User: What is the target?

Model: It is a bulb-type lectin domain-containing protein from Kitasatospora, possibly just one domain of it. The binder is a nanobody.

User: Here is the target: MKNRIARTIRATVGVASVALAAALIPAGSASASANSFPYPNCSYDAGGFYFQHNNGVLMPGAAACTDKYELTLQNDGNLVLYNSSGSAIWSSQTWGHTPGSAFMQSDGNFVLYDNNHNALWSTSTWGNSGAWFFFQPDGNLVVYTGGNQFDPSGPIWSTGTYGK

And the starting nanobody: QVQLVESGGGLVQAGGSLRLSCAASGRTDSIALAGWFRQAPGKEREFVAVVSKGGSMIDYAHSVKGRFTISRDNAKNTVYLQMNSLKPEDTAVYYCAVLTLDEGGRPKSYWGQGTQVTVSS

The two are predicted to dock like this:
């Protein structure tokens, strides 16, 4: 599996990673462009993608895809979840920054950093050692507290985007 | 909704190899992750390995990395654990596990009954 630059477009000038931005426009939205899904540069897994402390990192420009959804850390600094229609159904709203990476910390907080190691966004789930972040095949992003991928206890954060 | 049956355990001498199999049946299309755990006598159950449905996410416990290989055959709904260079401390009951997601996005884990692996010195 290789991280690759998948989409680099921004919401603002007529060049953007453009999605149908309706869900995000009121909050100073990002736009992303997707012509077909799954995008061929995306790392694909029908079972989804999990992130644990010391395991799994989303690098700038990298995208993870399931059958119907794409999670992309865009080069404009925005972490965006797209559906198969190319619509942005969630984002971290962190455009306008140079991204560093996004990963699960040992404290149970899933954090997006810029390239100077400043936190841009997080799930605010610190204090939950053993928590793990799951990009689910149903389109939901969730933090669970169970300490391993087979204990889906205590969802403590989610985007609520399943089936969108 | 998912039933798991492990096989392939047994007695083996240190330095030997075994291949464990876990056959899944039932609502297997809902399986997102599959993995192996083990429990030695007097110890808590511990993680061994995990693989995602697409095979792109694979992880191992530090104690088995480089010696064990997890894989899956989705056409057969079967998950494998190839165990090489076995040591007496690998002696345990090995459990297969899967994580499923239902139509409402609700996750649930299912576990097999376990298969014994005994590594003699």
């Amino acid at each position: 599996m290789k991280n690759r630059i998948a989409r680099t477009i921004r919401a603002t000038v007529g060049v953007a990673s453009v999605a149908l931005a309706a869900a995000l426009i009121p909050a100073g939205s990002a736009s992303a462009s997707a012509n077909s899904f799954p995008y061929p540069n995306c790392s694909y897994d029908a079972g989804g993608f999990y992130f644990q402390h010391n395991n799994g990192v989303l690098m700038p420009g990298a995208a993870a895809c399931t059958d119907k959804y794409e999670l992309t850390l865009q080069n404009d600094g925005n972490l965006v979840l797209y559906n198969s229609s190319g619509s942005a159904i969630w984002s971290s709203q962190t455009w306008g920054h140079t991204p560093g990476s996004a990963f699960m910390q040992s404290d149970g907080n899933f954090v997006l950093y810029d390239n100077n190691h400043n936190a841009l966004w997080s799930t605010s789930t610190w204090g939950n050692s053993g928590a793990w972040f799951f990009f689910q095949p149903d389109g939901n992003l969730v933090v669970y507290t169970g300490g391993n991928q087979f204990d889906p206890s205590g969802p403590i954060w989610s985007t609520g985007t399943y089936g969108k | 909704q998912v039933q798991l049956v492990e096989s392939g355990g047994g007695l083996v001498q240190a330095g030997g190899s075994l291949r464990l199999s876990c056959a899944a049946s039932g609502r297997t299309d809902s399986i997102a992750l599959a993995g192996w755990f083990r429990q030695a006598p007097g110890k808590e159950r511990e993680f061994v390995a995990v693989v995602s449905k697409g095979g792109s996410m694979i992880d191992y416990a530090h104690s088995v990395k480089g010696r064990f290989t997890i894989s899956r055959d989705n056409a057969k709904n079967t998950v494998y654990l190839q165990m090489n260079s076995l040591k007496p401390e690998d002696t345990a009951v090995y459990y297969c596990a899967v994580l499923t997601l239902d139509e409402g996005g609700r996750p649930k884990s299912y576990w097999g009954q376990g298969t014994q692996v005994t590594v003699s010195s």

Where is the site?

Model: It spans the target's Y44 to N55, W132 to D138, Y144, and the loop from N148 to P152. Both chains are numbered sequentially, without an antibody numbering scheme. Every structure and outcome here is a computer prediction, and none comes from an experiment. Each design is compared with the parent, the best design so far.

User: What happens with G to V at position 35, G to D at 54 and L to I at 101?

Model: Binder G35 grazes target F150, the G54 backbone hydrogen-bonds to target D45, and L101 rests against target Q136 and P137. Predicted binding is much weaker, with no reliable placement of the nanobody. The new aspartate might repel D45, but no mutation can be singled out.

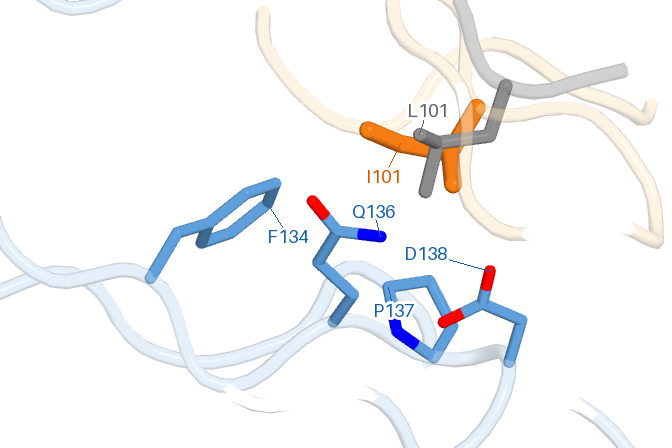
L to I at position 101 near target Q136 and P137, with the old side chain gray, the new one orange and target residues blue. Only one of the repeated predictions is pictured each time, with dashes for its possible hydrogen bonds; the description keeps to bonds found in a majority of the models.

User: And S to A at position 56, L to F at 99 and G to L at 104?

Model: Binder S56 hydrogen-bonds to target D45 through backbone and side chain, L99 touches target F150 and P152, and G104 skims target Y162. The set is computed to be highly unfavorable, leaving the pose uncertain. Losing the hydroxyl or enlarging position 99 could each contribute.

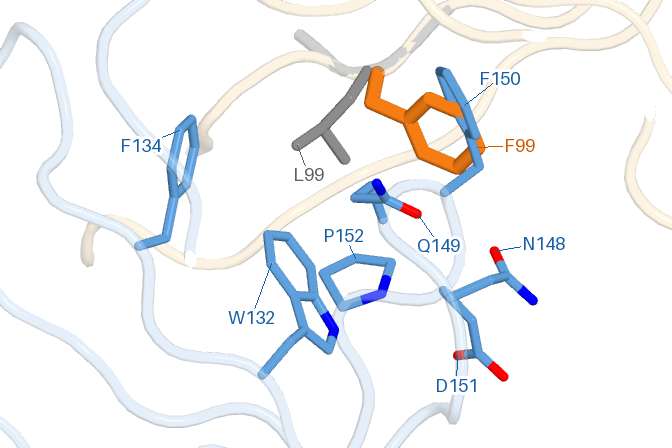
L to F at position 99, with target F134, F150 and P152.

User: What about M to L at position 57 alone?

Model: This CDR2 methionine lies against target F49 and Y50. Predicted affinity is far lower, and no dependable pose emerges. Leucine is also hydrophobic, so its branched shape may fit poorly where a slender chain lay.

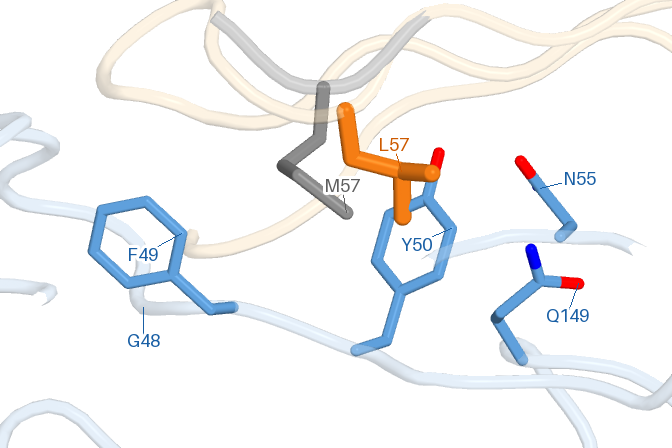
M to L at position 57 beside target F49 and Y50.

User: How does S to D at position 52 fare?

Model: Binder S52 hydrogen-bonds to target D45. Predicted binding becomes much weaker, without a trustworthy pose. Aspartate probably fails to donate that bond and sets one negative charge against another.

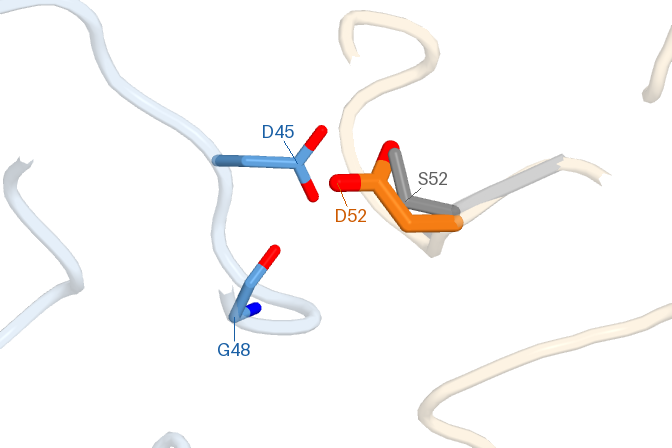
S to D at position 52, with target D45 and G48.

User: And S to R at position 52?

Model: The same serine bond to target D45 is at stake. This too is computed to be very unfavorable, with the placement unresolved. Arginine could pair with aspartate in principle, so the position likely needs small size as well as a donor.

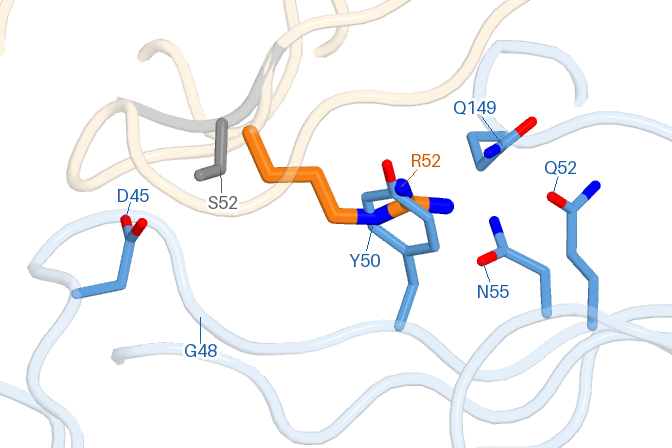
S to R at position 52 near target D45, G48 and Y50.

User: What does A to V at position 32 do?

Model: Binder A32, in CDR1, touches target G47. Predicted affinity is higher, and this design becomes the parent. Valine keeps G47 and also reaches target F134 and P137, probably filling hydrophobic space that alanine leaves open.

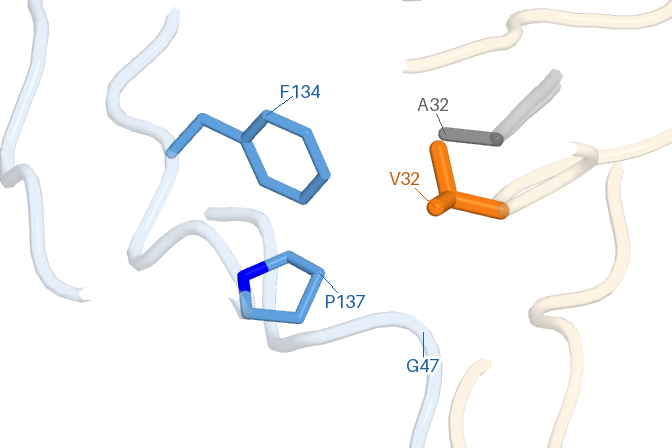
A to V at position 32, with target G47, F134 and P137.

User: How about A to Y at position 97?

Model: Binder A97, at the base of CDR3, sits against target F150. Predicted binding is far weaker, and no convincing complex forms. Binder F37, V50 and L99 also surround F150, so a tyrosine ring probably has no room.

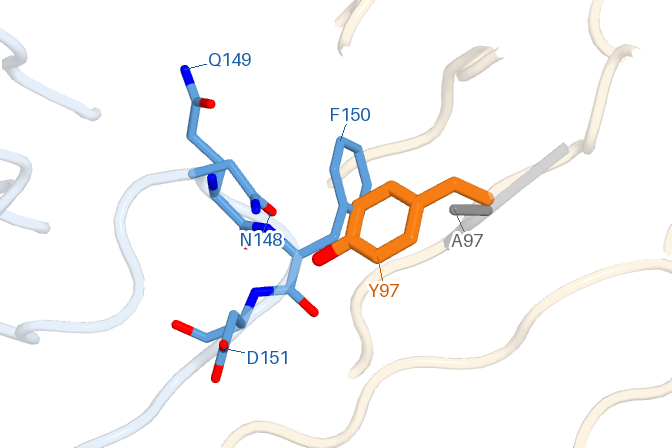
A to Y at position 97 beside target N148 and F150.

User: And D to L at position 59?

Model: In the parent, binder D59 hydrogen-bonds to target Y50 and N55 and leans on Y50. The mutation is computed to be strongly unfavorable, and the pose is uncertain. Leucine has a similar shape but cannot accept hydrogen bonds, which may explain the loss.

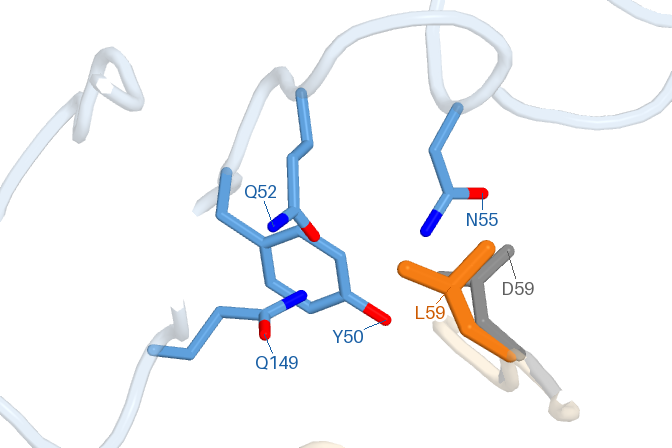
D to L at position 59, with target Y50 and N55.

User: What about V to A at position 32, L to K at 33 and S to G at 52?

Model: Binder V32 contacts target G47, F134 and P137, L33 contacts target Y50, Q149 and F150, and S52 bonds to target D45. Predicted affinity is much lower, and the nanobody shifts.

Binder K33 forms a salt bridge with D45 and hydrogen bonds to Q149 and the G48 backbone, while A32 touches target A46 instead. G52 hardly reaches D45, and the binder's G54 and G55 backbones let go of it. The new bonds apparently cannot repay these losses, though the blame cannot be divided.

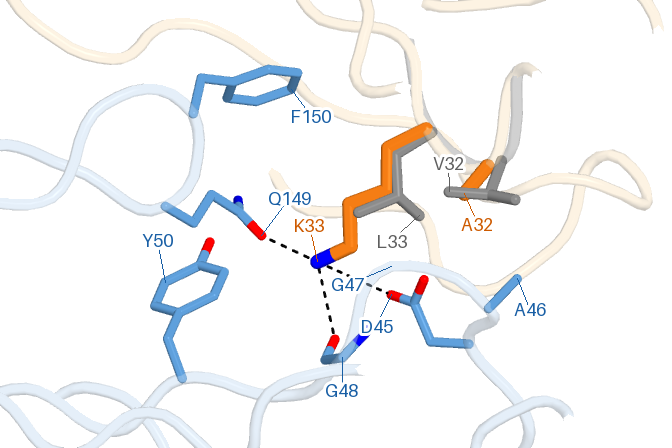
L to K at position 33 and V to A at 32, with target D45, A46, G48 and Q149.

User: What happens with G to L at position 54?

Model: Binder G54 bonds to target D45 through its backbone. Predicted binding is essentially unchanged, so the parent stays. Leucine keeps that bond and touches target Y44, D45 and A46, while a backbone bond to D45 passes from binder G55 to K53. There seems to be room here, but little reward for filling it.

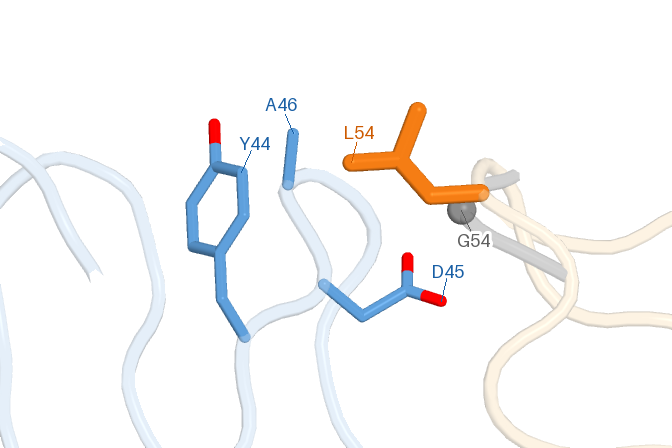
G to L at position 54 beside target Y44, D45 and A46.

User: And L to E at position 99?

Model: Binder L99 nestles against target F150 and P152. Predicted affinity is far lower, with no reliable pose. Burying a charge against these nonpolar rings is probably costly.

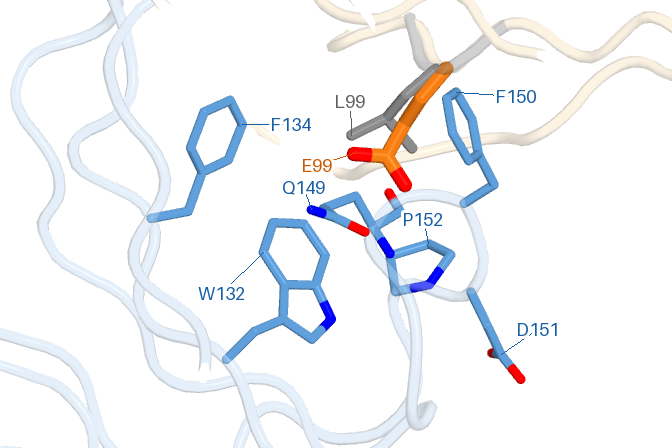
L to E at position 99 near target F150, D151 and P152.

User: What does S to N at position 109 do?

Model: Binder S109 touches target F150 and hydrogen-bonds to its backbone. The change is computed to be highly unfavorable, and the placement is doubtful. Asparagine's donor sits farther out than serine's hydroxyl, perhaps too far for this bond.

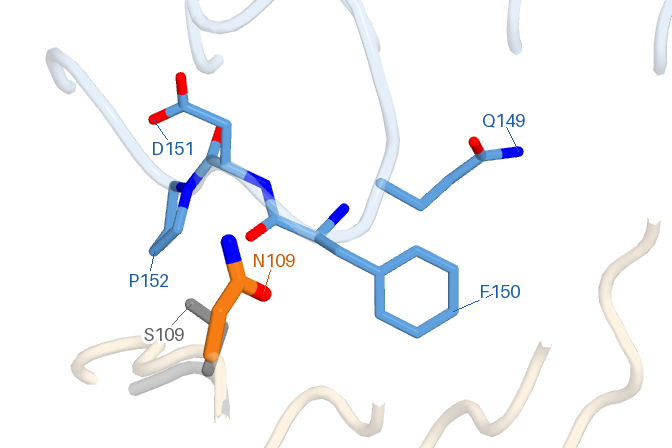
S to N at position 109, with target F150 and D151.

User: How about L to Y at position 99?

Model: Again, the binder's leucine contacts target F150 and P152. Predicted binding is much weaker, without a dependable pose. Together with glutamate, and phenylalanine in a combined design, this suggests the space suits a nonpolar side chain smaller than an aromatic one.

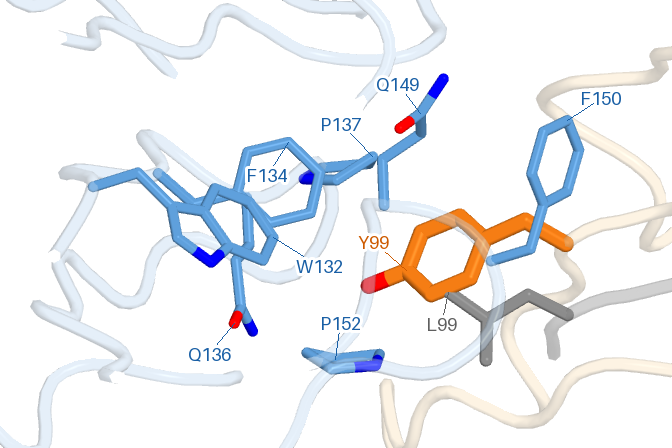
L to Y at position 99 among target W132, F134, F150 and P152.

User: And V to T at position 32?

Model: Binder V32 meets target G47, F134 and P137. Predicted affinity is about the same, and valine stays. Threonine keeps G47 and P137 but loses F134, which binder L99 now touches. The shared branched shape may matter more than being wholly nonpolar.

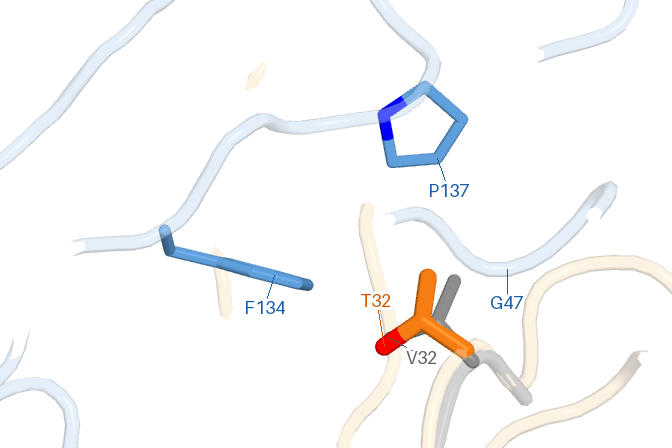
V to T at position 32, with target G47, F134 and P137.

User: What about A to E at position 97?

Model: The binder's alanine presses against target F150. Glutamate is computed to be very unfavorable, leaving no credible pose. Like tyrosine, it is probably too large, and it brings charge into a hydrophobic pocket.

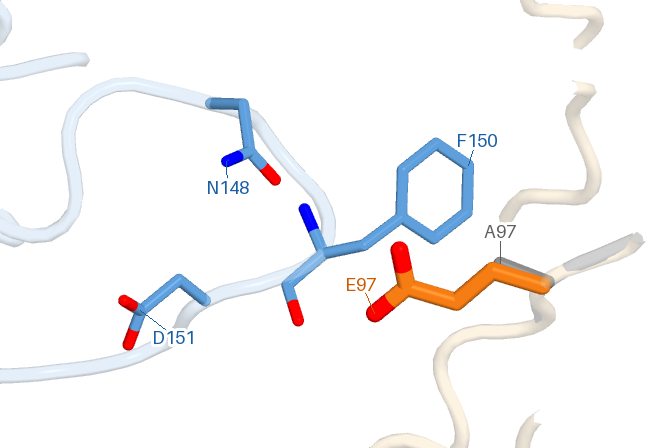
A to E at position 97 near target N148, F150 and D151.

User: How does S to T at position 109 fare?

Model: The binder's serine touches target F150 and bonds to its backbone. Predicted binding is stronger, making this the new parent. Threonine keeps both interactions, so the contacts alone don't explain the gain. Its methyl may steady the hydroxyl or tighten the fit.

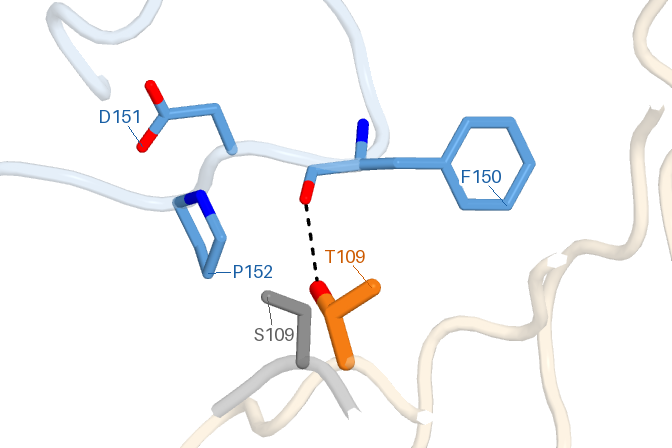
S to T at position 109, with target F150, D151 and P152.

User: And K to R at position 53, M to Q at 57 and P to L at 107?

Model: Binder K53 lies along target A46 and G47, M57 against target F49 and Y50, and P107 against target Y144 and P152. Predicted affinity is higher, and all three mutations enter the parent.

Each new residue keeps those partners, and Q57 adds a hydrogen bond to the Y50 backbone. Binder L101 gains target D138, while binder L33 and D59 lose packing with F134 and Y50, respectively. Glutamine is unbranched near the backbone like methionine, which may suit this spot, but no mutation earns the credit alone.

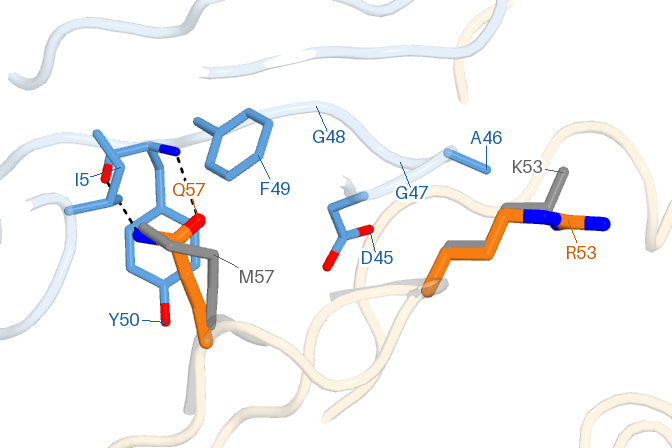
M to Q at position 57 and K to R at 53, with target A46, G47, F49 and Y50.

User: What about G to S at position 55, G to Y at 104 and T to S at 109?

Model: The binder's G55 backbone bonds to target D45, G104 has no lasting contact, and T109 touches target F150 and bonds to its backbone. The set is computed to be roughly neutral, so the parent stays. S55 only grazes D45, Y104 brushes target Y162, S109 keeps both interactions, and binder W111 gains contact with F150. Individual effects may cancel.

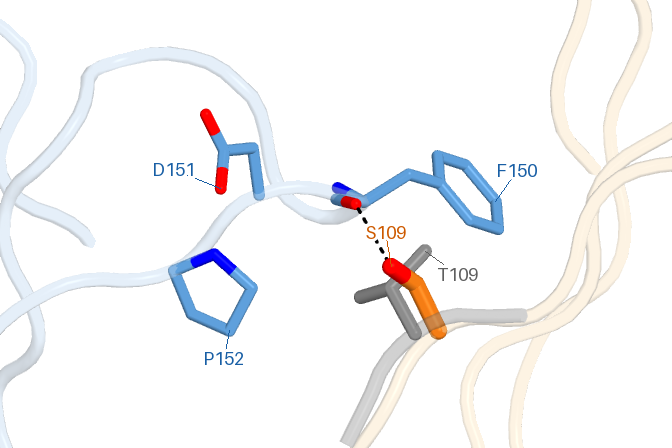
T to S at position 109 beside target F150, D151 and P152.

User: Which design is best overall?

Model: The one carrying V32, R53, Q57, L107 and T109. Its predicted binding is far stronger than the starting nanobody's, with a confidently modelled interface.

Its sequence is: QVQLVESGGGLVQAGGSLRLSCAASGRTDSIVLAGWFRQAPGKEREFVAVVSRGGSQIDYAHSVKGRFTISRDNAKNTVYLQMNSLKPEDTAVYYCAVLTLDEGGRLKTYWGQGTQVTVSS

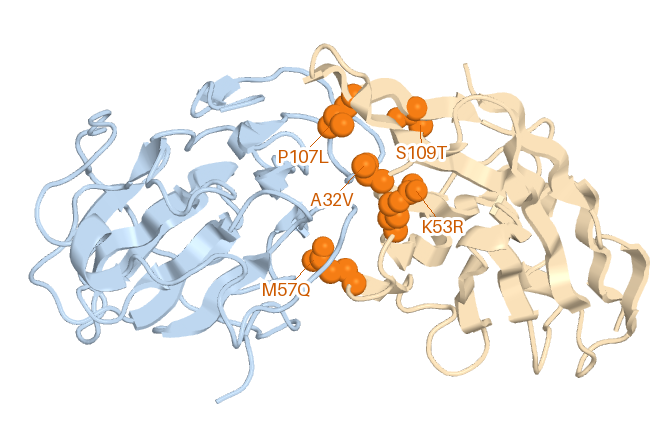
The final complex, with the target pale blue, the binder pale orange and side chains that differ from the start as orange spheres.

User: So what does this target want from a binder?

Model: The predictions favor a snug nonpolar pocket for target F150, built from binder L33, F37, V50, A97 and L99, with threonine at 109 bonding to the F150 backbone. They also favor small donors around target D45, from binder S52, S56 and the backbone at 54 and 55.

Around these anchors, they favor valine or threonine at binder position 32 facing target G47 and P137, and aspartate at 59 for target Y50 and N55. Binder R53, Q57 and L107 are supported only as a set.

The predictions argue against bulk or negative charge at binder positions 52, 97 and 99, leucine at 57 or 59, and asparagine at 109.